# Fitting a minibinder to a basic surface on an IS110 transposase

A surface crowded with lysine and arginine poses an awkward chemical problem. Its charges sit on long, flexible side chains that are comfortable in water, and a binder has to compensate for any water it displaces. The site considered here, on a bacterial IS110 family transposase, mixes such residues with exposed backbone and nonpolar patches.

The target sequence: MSTKSFGCIQLTYLINNSKDMQDLSTKQHFVGCDVSKDTLDLALYQPKTDYRKFEHVQISNDTEGFKQLLQWLKARKIKKNEVAIAFEHTGAYSIALAEWLHKKKITFNMLHPLDVKNACSRGRNKTDEVDAKFIADYAYTMREKLAPSGPEPKNIKHLRELRNERDLCVRCRASYLCQIKVQTEAQTIARMHKMVDFMTVQIHQIEEEIKKIIAADETIATNYHLLISIPGIGMVNAVNTIVATGNFTRFQTSRQYAKFCSVSPMAVQSGTSVHSGNHVCKKGHNELKATLSEAARSAIIHDPQLRHYYQRKRSQGKSHGCVMNAVKFKLICRMFAVIKRQQPYVNTECYRG

The starting design, a helical minibinder of 86 residues: MRPLTEAELRQLINTLVEDLDEAGSNPDNLEDAAENALETVPTREDQIAFLRIAREAGTPRWRKAYRHFGRYLIREGILTEAEANA

Here is the predicted structure of the unmutated complex.
Amino acid sequence: MSTKSFGCIQLTYLINNSKDMQDLSTKQHFVGCDVSKDTLDLALYQPKTDYRKFEHVQISNDTEGFKQLLQWLKARKIKKNEVAIAFEHTGAYSIALAEWLHKKKITFNMLHPLDVKNACSRGRNKTDEVDAKFIADYAYTMREKLAPSGPEPKNIKHLRELRNERDLCVRCRASYLCQIKVQTEAQTIARMHKMVDFMTVQIHQIEEEIKKIIAADETIATNYHLLISIPGIGMVNAVNTIVATGNFTRFQTSRQYAKFCSVSPMAVQSGTSVHSGNHVCKKGHNELKATLSEAARSAIIHDPQLRHYYQRKRSQGKSHGCVMNAVKFKLICRMFAVIKRQQPYVNTECYRG
Amino acid sequence: MRPLTEAELRQLINTLVEDLDEAGSNPDNLEDAAENALETVPTREDQIAFLRIAREAGTPRWRKAYRHFGRYLIREGILTEAEANA
Repeated sequence: MSTKSFGCIQLTYLINNSKDMQDLSTKQHFVGCDVSKDTLDLALYQPKTDYRKFEHVQISNDTEGFKQLLQWLKARKIKKNEVAIAFEHTGAYSIALAEWLHKKKITFNMLHPLDVKNACSRGRNKTDEVDAKFIADYAYTMREKLAPSGPEPKNIKHLRELRNERDLCVRCRASYLCQIKVQTEAQTIARMHKMVDFMTVQIHQIEEEIKKIIAADETIATNYHLLISIPGIGMVNAVNTIVATGNFTRFQTSRQYAKFCSVSPMAVQSGTSVHSGNHVCKKGHNELKATLSEAARSAIIHDPQLRHYYQRKRSQGKSHGCVMNAVKFKLICRMFAVIKRQQPYVNTECYRG
Repeated sequence: MRPLTEAELRQLINTLVEDLDEAGSNPDNLEDAAENALETVPTREDQIAFLRIAREAGTPRWRKAYRHFGRYLIREGILTEAEANA
């Protein structure tokens, strides 16, 4: 086993390797899938029979729709071992499909969104071209460089489930706290406080389980401690990042992850700064952005460098939101830097002469 | 802190190139691009290697990254002109 020193950002798209036979070039048919919260858009490309022609269908993003995918392939006499399914990793909405495909032994690859975008020919109207058909064409074109994806690693899946459970408890507790503010009946208030106390205990127990999962997996523990070494990054942000990146296996660069989180690389004013419809912002990413907002607020309080950056940009007339977005991007850069080097954060001012 | 490999530095240079393309001629965005690059290569050794690789690649976009990041590092007192041109 070699060290994973600088390789964290240059890791392939593989969740786990298989042997050299493990690229997509052996497949005869390619399905591109554009994953949304409630729907999947599928495009079938059969290069040997219908060169440059694509068939499209939309199905539901649930088990019933996944069964329709199989029926769609069977109607075209396509066997499961003859096809590769490709789709972008869009967070929570693509995980169910990936797990289902794995269970059915259907070959698939989860593409990095920026790799697909960079392969687009050009133009901002390429949102329409970054659809299921483009993904199918990309998977075929790159078939010798793409390898089958595996299921989500068990420890990452466990962390994601605990994170989700914690989030539910936090939201429930917040709801009771809000209700207490408007209640006047003492017994109602007392019962609501008991629910708040119960949720608080549950949250603490879940956090302890998260710490145990982290401690039990050496590579997760290492990356976790590297992330929390960054001023502003605590347990919640570090765990969310580890889950979202698959322990830093799903993104090669900070820029790719920032785009996934809908975080701009710069403190830009409105107008031309936003990549408008390049399919980047699926609504499921807002929770990651919100967690980064918490980190950014903590960072400008506790990190003089980022505080001075914030103050300087505000004095130049940039809005609070614009500057905080840029701070989030700088934090993402720091995350990828500590992971790439496998060394804790070092304040850049330490290197100034 | 271990030095970055040439492959890793090339990836970071590409990131700066993309940031400069998006910044266009906006001076605040150009400065942000350099500051973001510094976040990824905070050591003198990696900065020197970053600049050398960008300079020697021979493409206009990589030479732009070399000039822009190099000027930023010199202006901020992080590298000397001799180091940036090494």

All structures and binding outcomes here were computed rather than measured. Each mutant was built on the best design so far, called the reference, and compared with it. Residues numbered up to 86 belong to the binder, and all higher numbers to the target.

## 1. Q11L/D32Y

In the binder's first helix, Q11 rested against target T253. In the second, D32 hydrogen-bonded to Y309 and the A267 backbone and formed a salt bridge with K313.

Predicted binding was about the same, so the reference stayed. L11 still touched T253, while Y32 traded the polar network for packing against C322. New contacts elsewhere, including hydrogen bonds from binder N29 and E35 to D32's former partners, may have compensated.

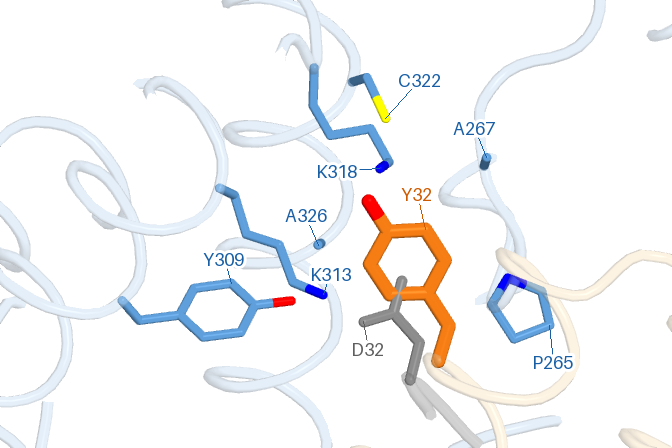
D32Y near target A267, Y309, K313 and C322, with the old side chain gray, the new one orange and target residues blue. These views use one predicted model apiece and draw its polar contacts as dashes; the text goes by what most predictions agree on, which may be fewer bonds.

## 2. E39N

E39, in the second helix, lay against target R334 and paired with its charge.

The mutant underperformed in silico. N39 only grazed R334, A337 and Y345, and the binder shifted, losing contacts with K340. The shorter, neutral side chain probably could not replace the salt bridge.

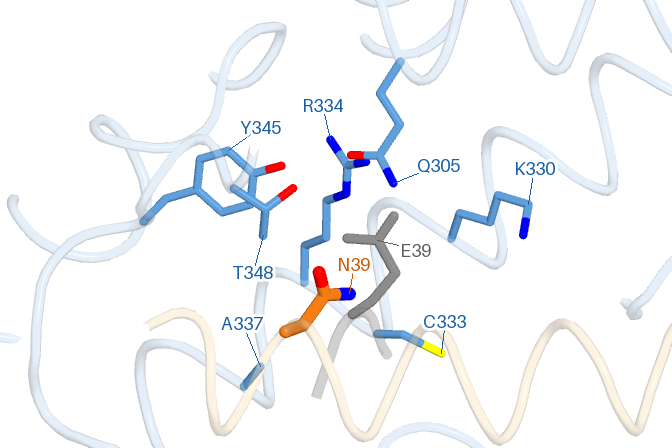
E39N beside target R334, A337 and Y345.

## 3. D28E/E39Y

This mutant lengthened D28, which touched target K318 from the second helix, and put an aromatic ring in place of R334's partner, E39.

It was a poorer predicted binder. In a shifted pose, E28 reached K313 and the A267 backbone, while Y39 hydrogen-bonded to Q305 and R334. These bonds may not have repaid the lost charge at position 39, though D28E could share the responsibility.

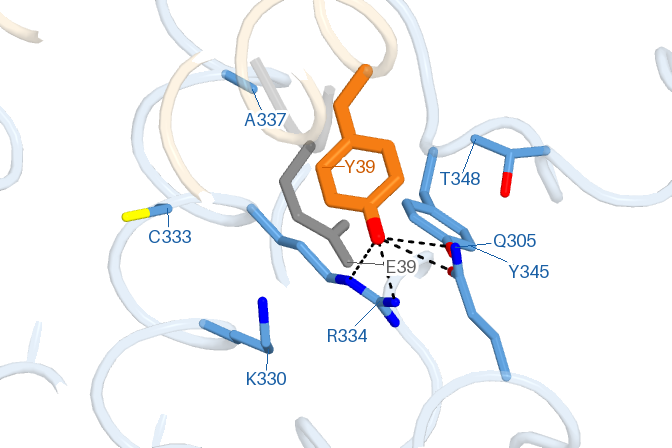
E39Y among target Q305, R334 and T348.

## 4. T40E

T40, late in the second helix, hydrogen-bonded to target R341 through its backbone.

The substitution was predicted to strengthen binding, and this mutant became the reference. E40 hydrogen-bonded to S254 and packed against C333, while binder E31 gained a salt bridge with K313. Glutamate's extra length probably brought new partners within reach.

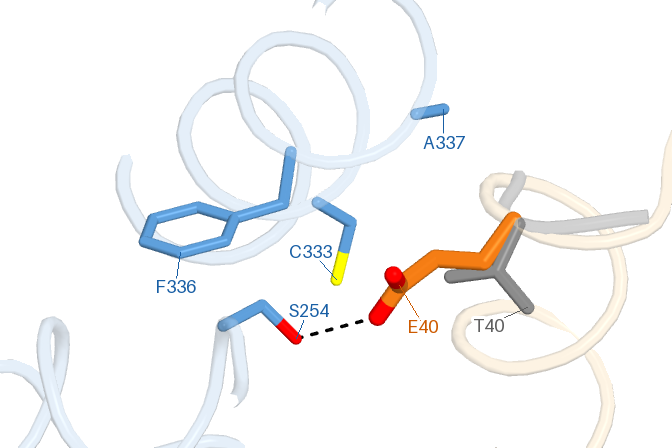
T40E with target S254, C333, F336 and A337.

## 5. R2V/E39K

R2, in the binder's opening loop, hydrogen-bonded to Q343 and the K340 backbone. E39 lay against K330 and C333 while pairing with R334.

The mutant underperformed badly in silico, and no reliable binding arrangement emerged. Lysine facing K330 and R334 would plausibly be repelled, although the effect of losing R2 was not separated.

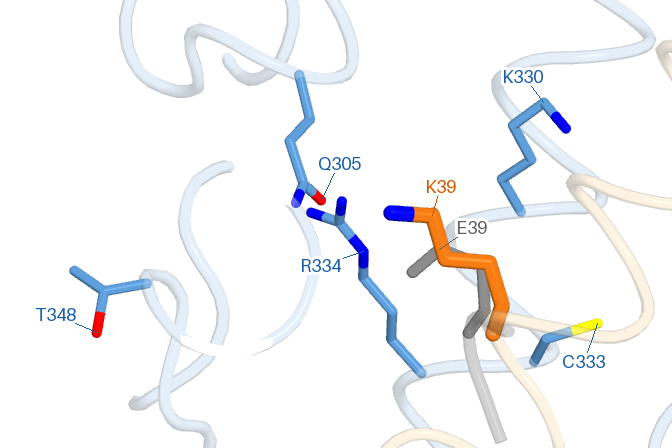
E39K near target K330, C333 and R334.

## 6. L12Q/I78E

L12, in the first helix, had no consistent target contact in this reference. I78, in a loop near the binder's C-terminus, only brushed R352.

Together the substitutions were predicted to weaken binding greatly, leaving the binder's placement uncertain. The old contacts do not explain so large a drop. Losing nonpolar side chains may have disturbed the binder's own packing.

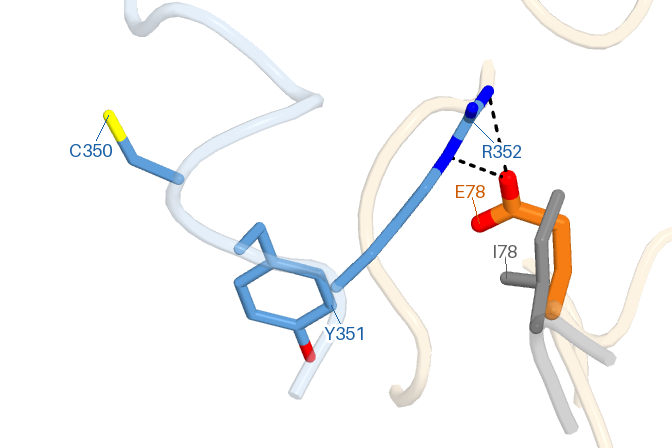
I78E beside target C350, Y351 and R352.

## 7. E40Q/I78E

Here the same replacement of I78, near R352, accompanied neutralization of E40, which touched S254 and C333.

The result was a poorer predicted binder. Q40 kept those contacts, while E78 found no lasting partner. The cost could lie in the missing charge at position 40, the lost nonpolar surface at 78, or both.

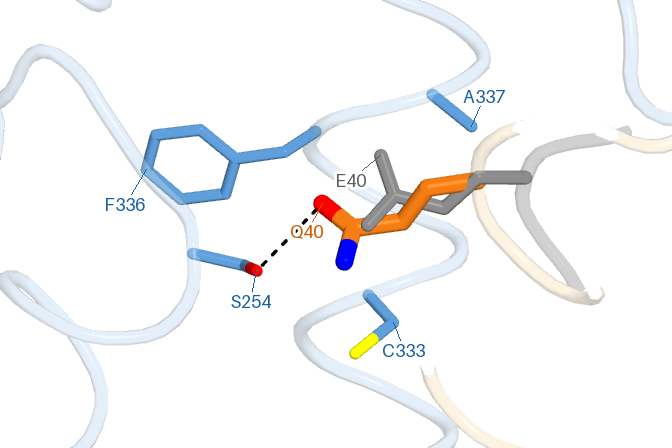
E40Q with target S254 and C333.

## 8. E22I/E39R

Both replaced glutamates formed salt bridges: E22, in the first helix, with target R255, and E39 with R334.

Predicted binding weakened sharply, and the complex could not be modelled with confidence. Removing both acids and adding a positive charge probably spoiled the electrostatic match, echoing the mutant containing E39K.

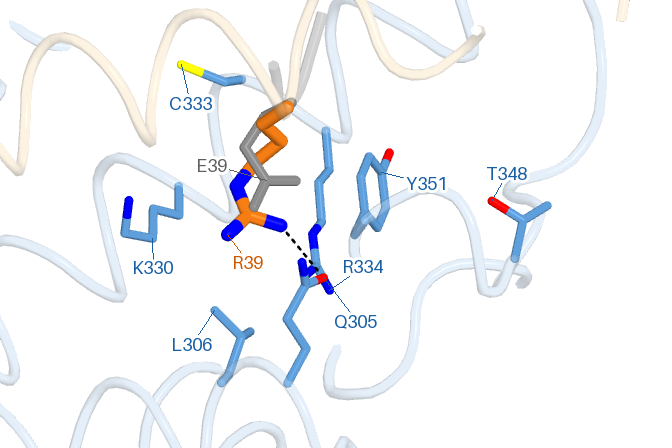
E39R among target Q305, K330 and R334.

## 9. P42V/I78F

P42, in the loop after the second helix, sat against target R341 and T348. I78 still made only glancing contact with R352.

This pair outperformed the reference in silico and was carried forward. V42 packed against T348 and Y351, and F78 against Y351 and R352. Binder L38 also reached T348, and G77 formed a backbone hydrogen bond with G353. Better nonpolar packing around Y351 is a likely explanation, though neither substitution was tested alone.

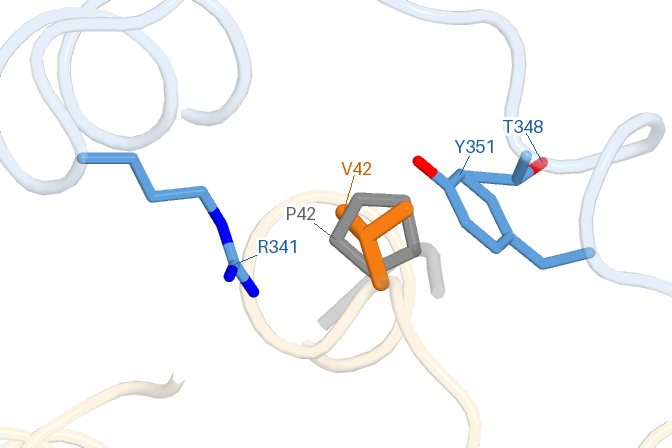
P42V near target R341, T348 and Y351.

## 10. E40D/R44F

In the new reference, E40 paired with target R255 as well as contacting S254, C333 and R341. R44, in the third helix, scarcely reached G353.

The mutant was a far poorer predicted binder. D40 retained only its backbone hydrogen bond to R341, and F44 had no persistent target contact. Aspartate seems too short to do glutamate's job despite the same charge, but R44F may also have contributed.

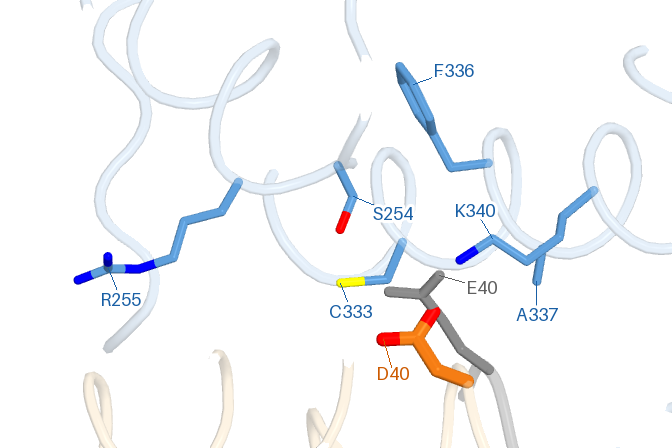
E40D with target S254, R255 and C333.

## 11. M1L/N36D

The N-terminal M1 lay against target R341 and Q343. N36, in the second helix, touched F329 and hydrogen-bonded to K330 and the P265 backbone.

These changes were predicted to weaken binding. L1 kept methionine's contacts, while D36 formed a salt bridge with K330 but lost the bond to P265. Asparagine can donate a hydrogen bond to a backbone carbonyl and charged aspartate cannot, which may have outweighed the added attraction.

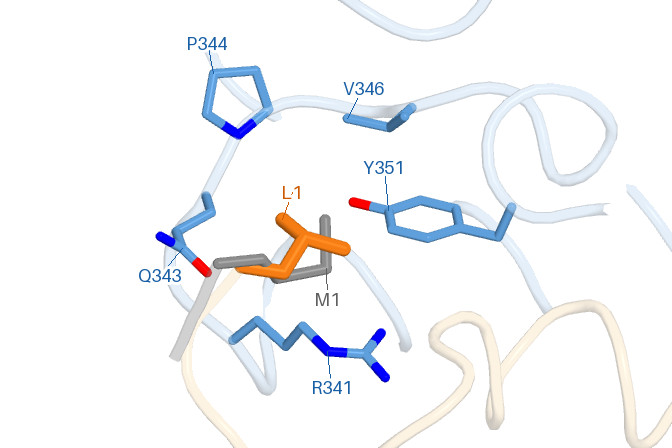
M1L beside target R341 and Q343.

## 12. M1Y/D19N

M1, against R341 and Q343, became aromatic, while D19 in the first helix gave up the charge that paired it with target R255.

The mutant was a better predicted binder and became the reference. Y1 kept the old packing, added V346, and hydrogen-bonded to the backbone of P344 and V346. N19 hydrogen-bonded to R255 and touched P265, while R255 gained a salt bridge with binder E18 and lost the one with E40. Tyrosine's ring and hydroxyl plausibly suited this target loop, but either substitution could have supplied the gain.

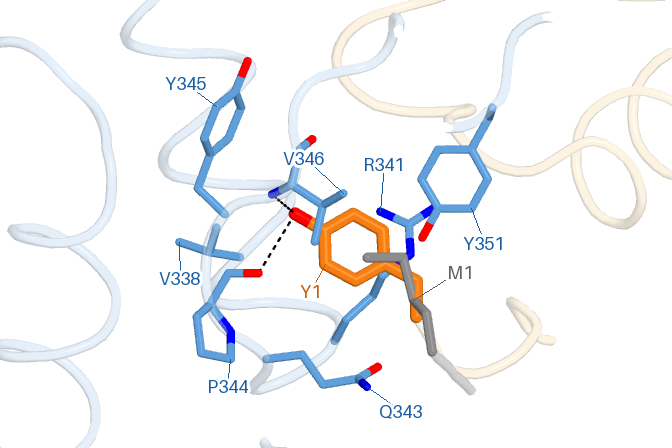
M1Y among target R341, Q343, P344 and V346.

## 13. D32N

D32 touched target M266, hydrogen-bonded to Y309 and the A267 backbone, and paired with K313.

The mutant performed about as well in silico and was not adopted. N32 only skimmed P265, Y309 and K313, but binder E35 picked up bonds to Y309 and K313. As with D32Y, a neighbor may have covered the loss.

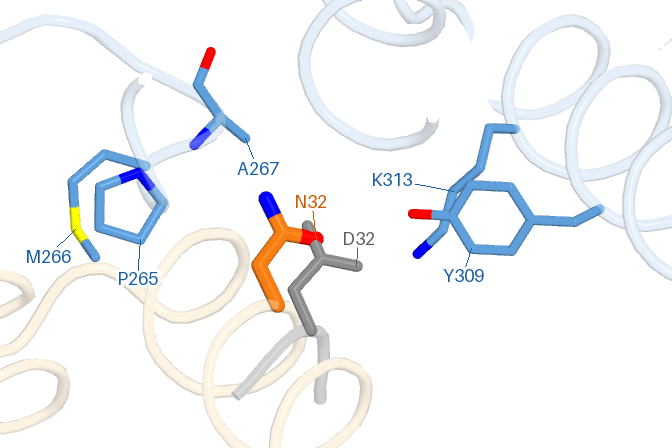
D32N near target A267, Y309 and K313.

## 14. L4R/E18K

L4, in the opening loop, leaned on target K340 and R341. E18, in the first helix, formed a salt bridge with R255.

A large loss of binding was predicted, with no dependable pose. Both substitutions put positive charge beside basic target residues, making repulsion a likely cause.

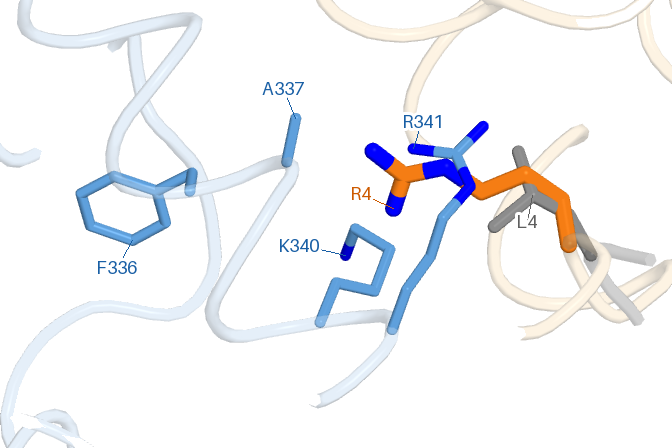
L4R laid onto the earlier design's pose, beside target K340 and R341.

## 15. E22L/F78D

E22 paired with target R255 and touched P265 and M266, while F78 lay against Y351 and R352.

The mutant underperformed the reference in silico. L22 kept the packing without the salt bridge. D78 hardly reached R352, and binder E76 and G77 lost their backbone hydrogen bonds to R352 and G353. Losses at either site could account for the result.

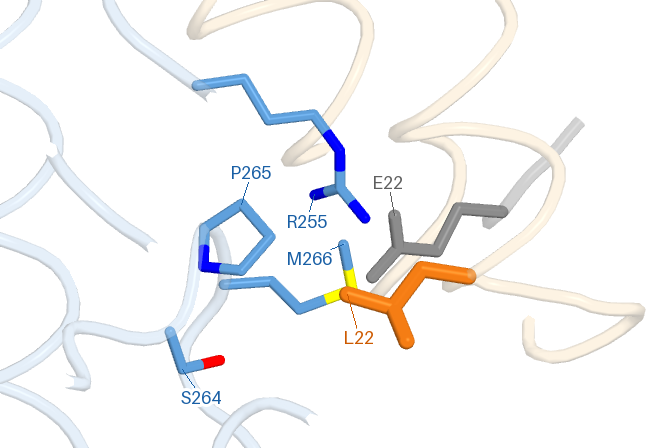
E22L with target R255, P265 and M266.

## What this target wants from a binder

The best design was mutant 12, carrying M1Y/D19N/T40E/P42V/I78F. It was a far better predicted binder than the start, with a confidently modelled interface.

Its sequence: YRPLTEAELRQLINTLVENLDEAGSNPDNLEDAAENALEEVVTREDQIAFLRIAREAGTPRWRKAYRHFGRYLIREGFLTEAEANA

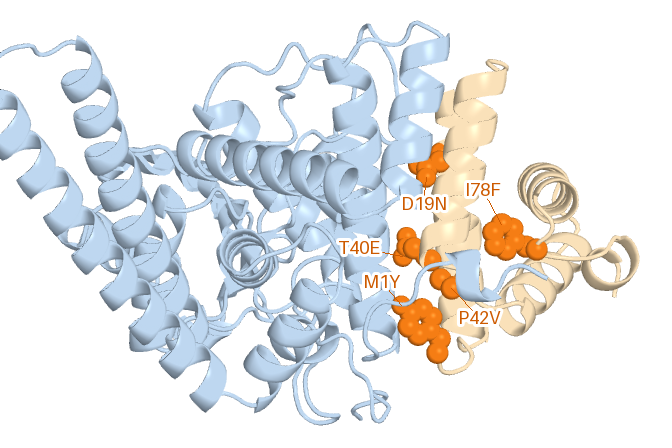
The final complex, with the target pale blue, the binder pale orange and side chains that differ from the start as orange spheres.

The predictions favored glutamates at the center of the interface: binder E39 against target R334, and E40 reaching S254 and C333. Single substitutions supported both. Evidence from paired substitutions was less direct, but favored E18 and E22 near R255, with a neutral N19 accepted beside them, and a hydrogen-bond donor at position 36 for the P265 backbone.

Around the target's C-terminal stretch, the favored designs offered packing: tyrosine at position 1 against V346, leucine at 4 along K340 and R341, and valine at 42 with phenylalanine at 78 around Y351. Position 32 tolerated neutral replacements despite its polar network.

The predictions argued against positive charges at positions 4, 18 and 39, a shortened or neutral side chain at 40, acids at 36 and 78, and possibly a polar residue at 12, although most of these were tested only in pairs. Even on this basic surface, negative charge appeared to help only where its position and reach suited the partner.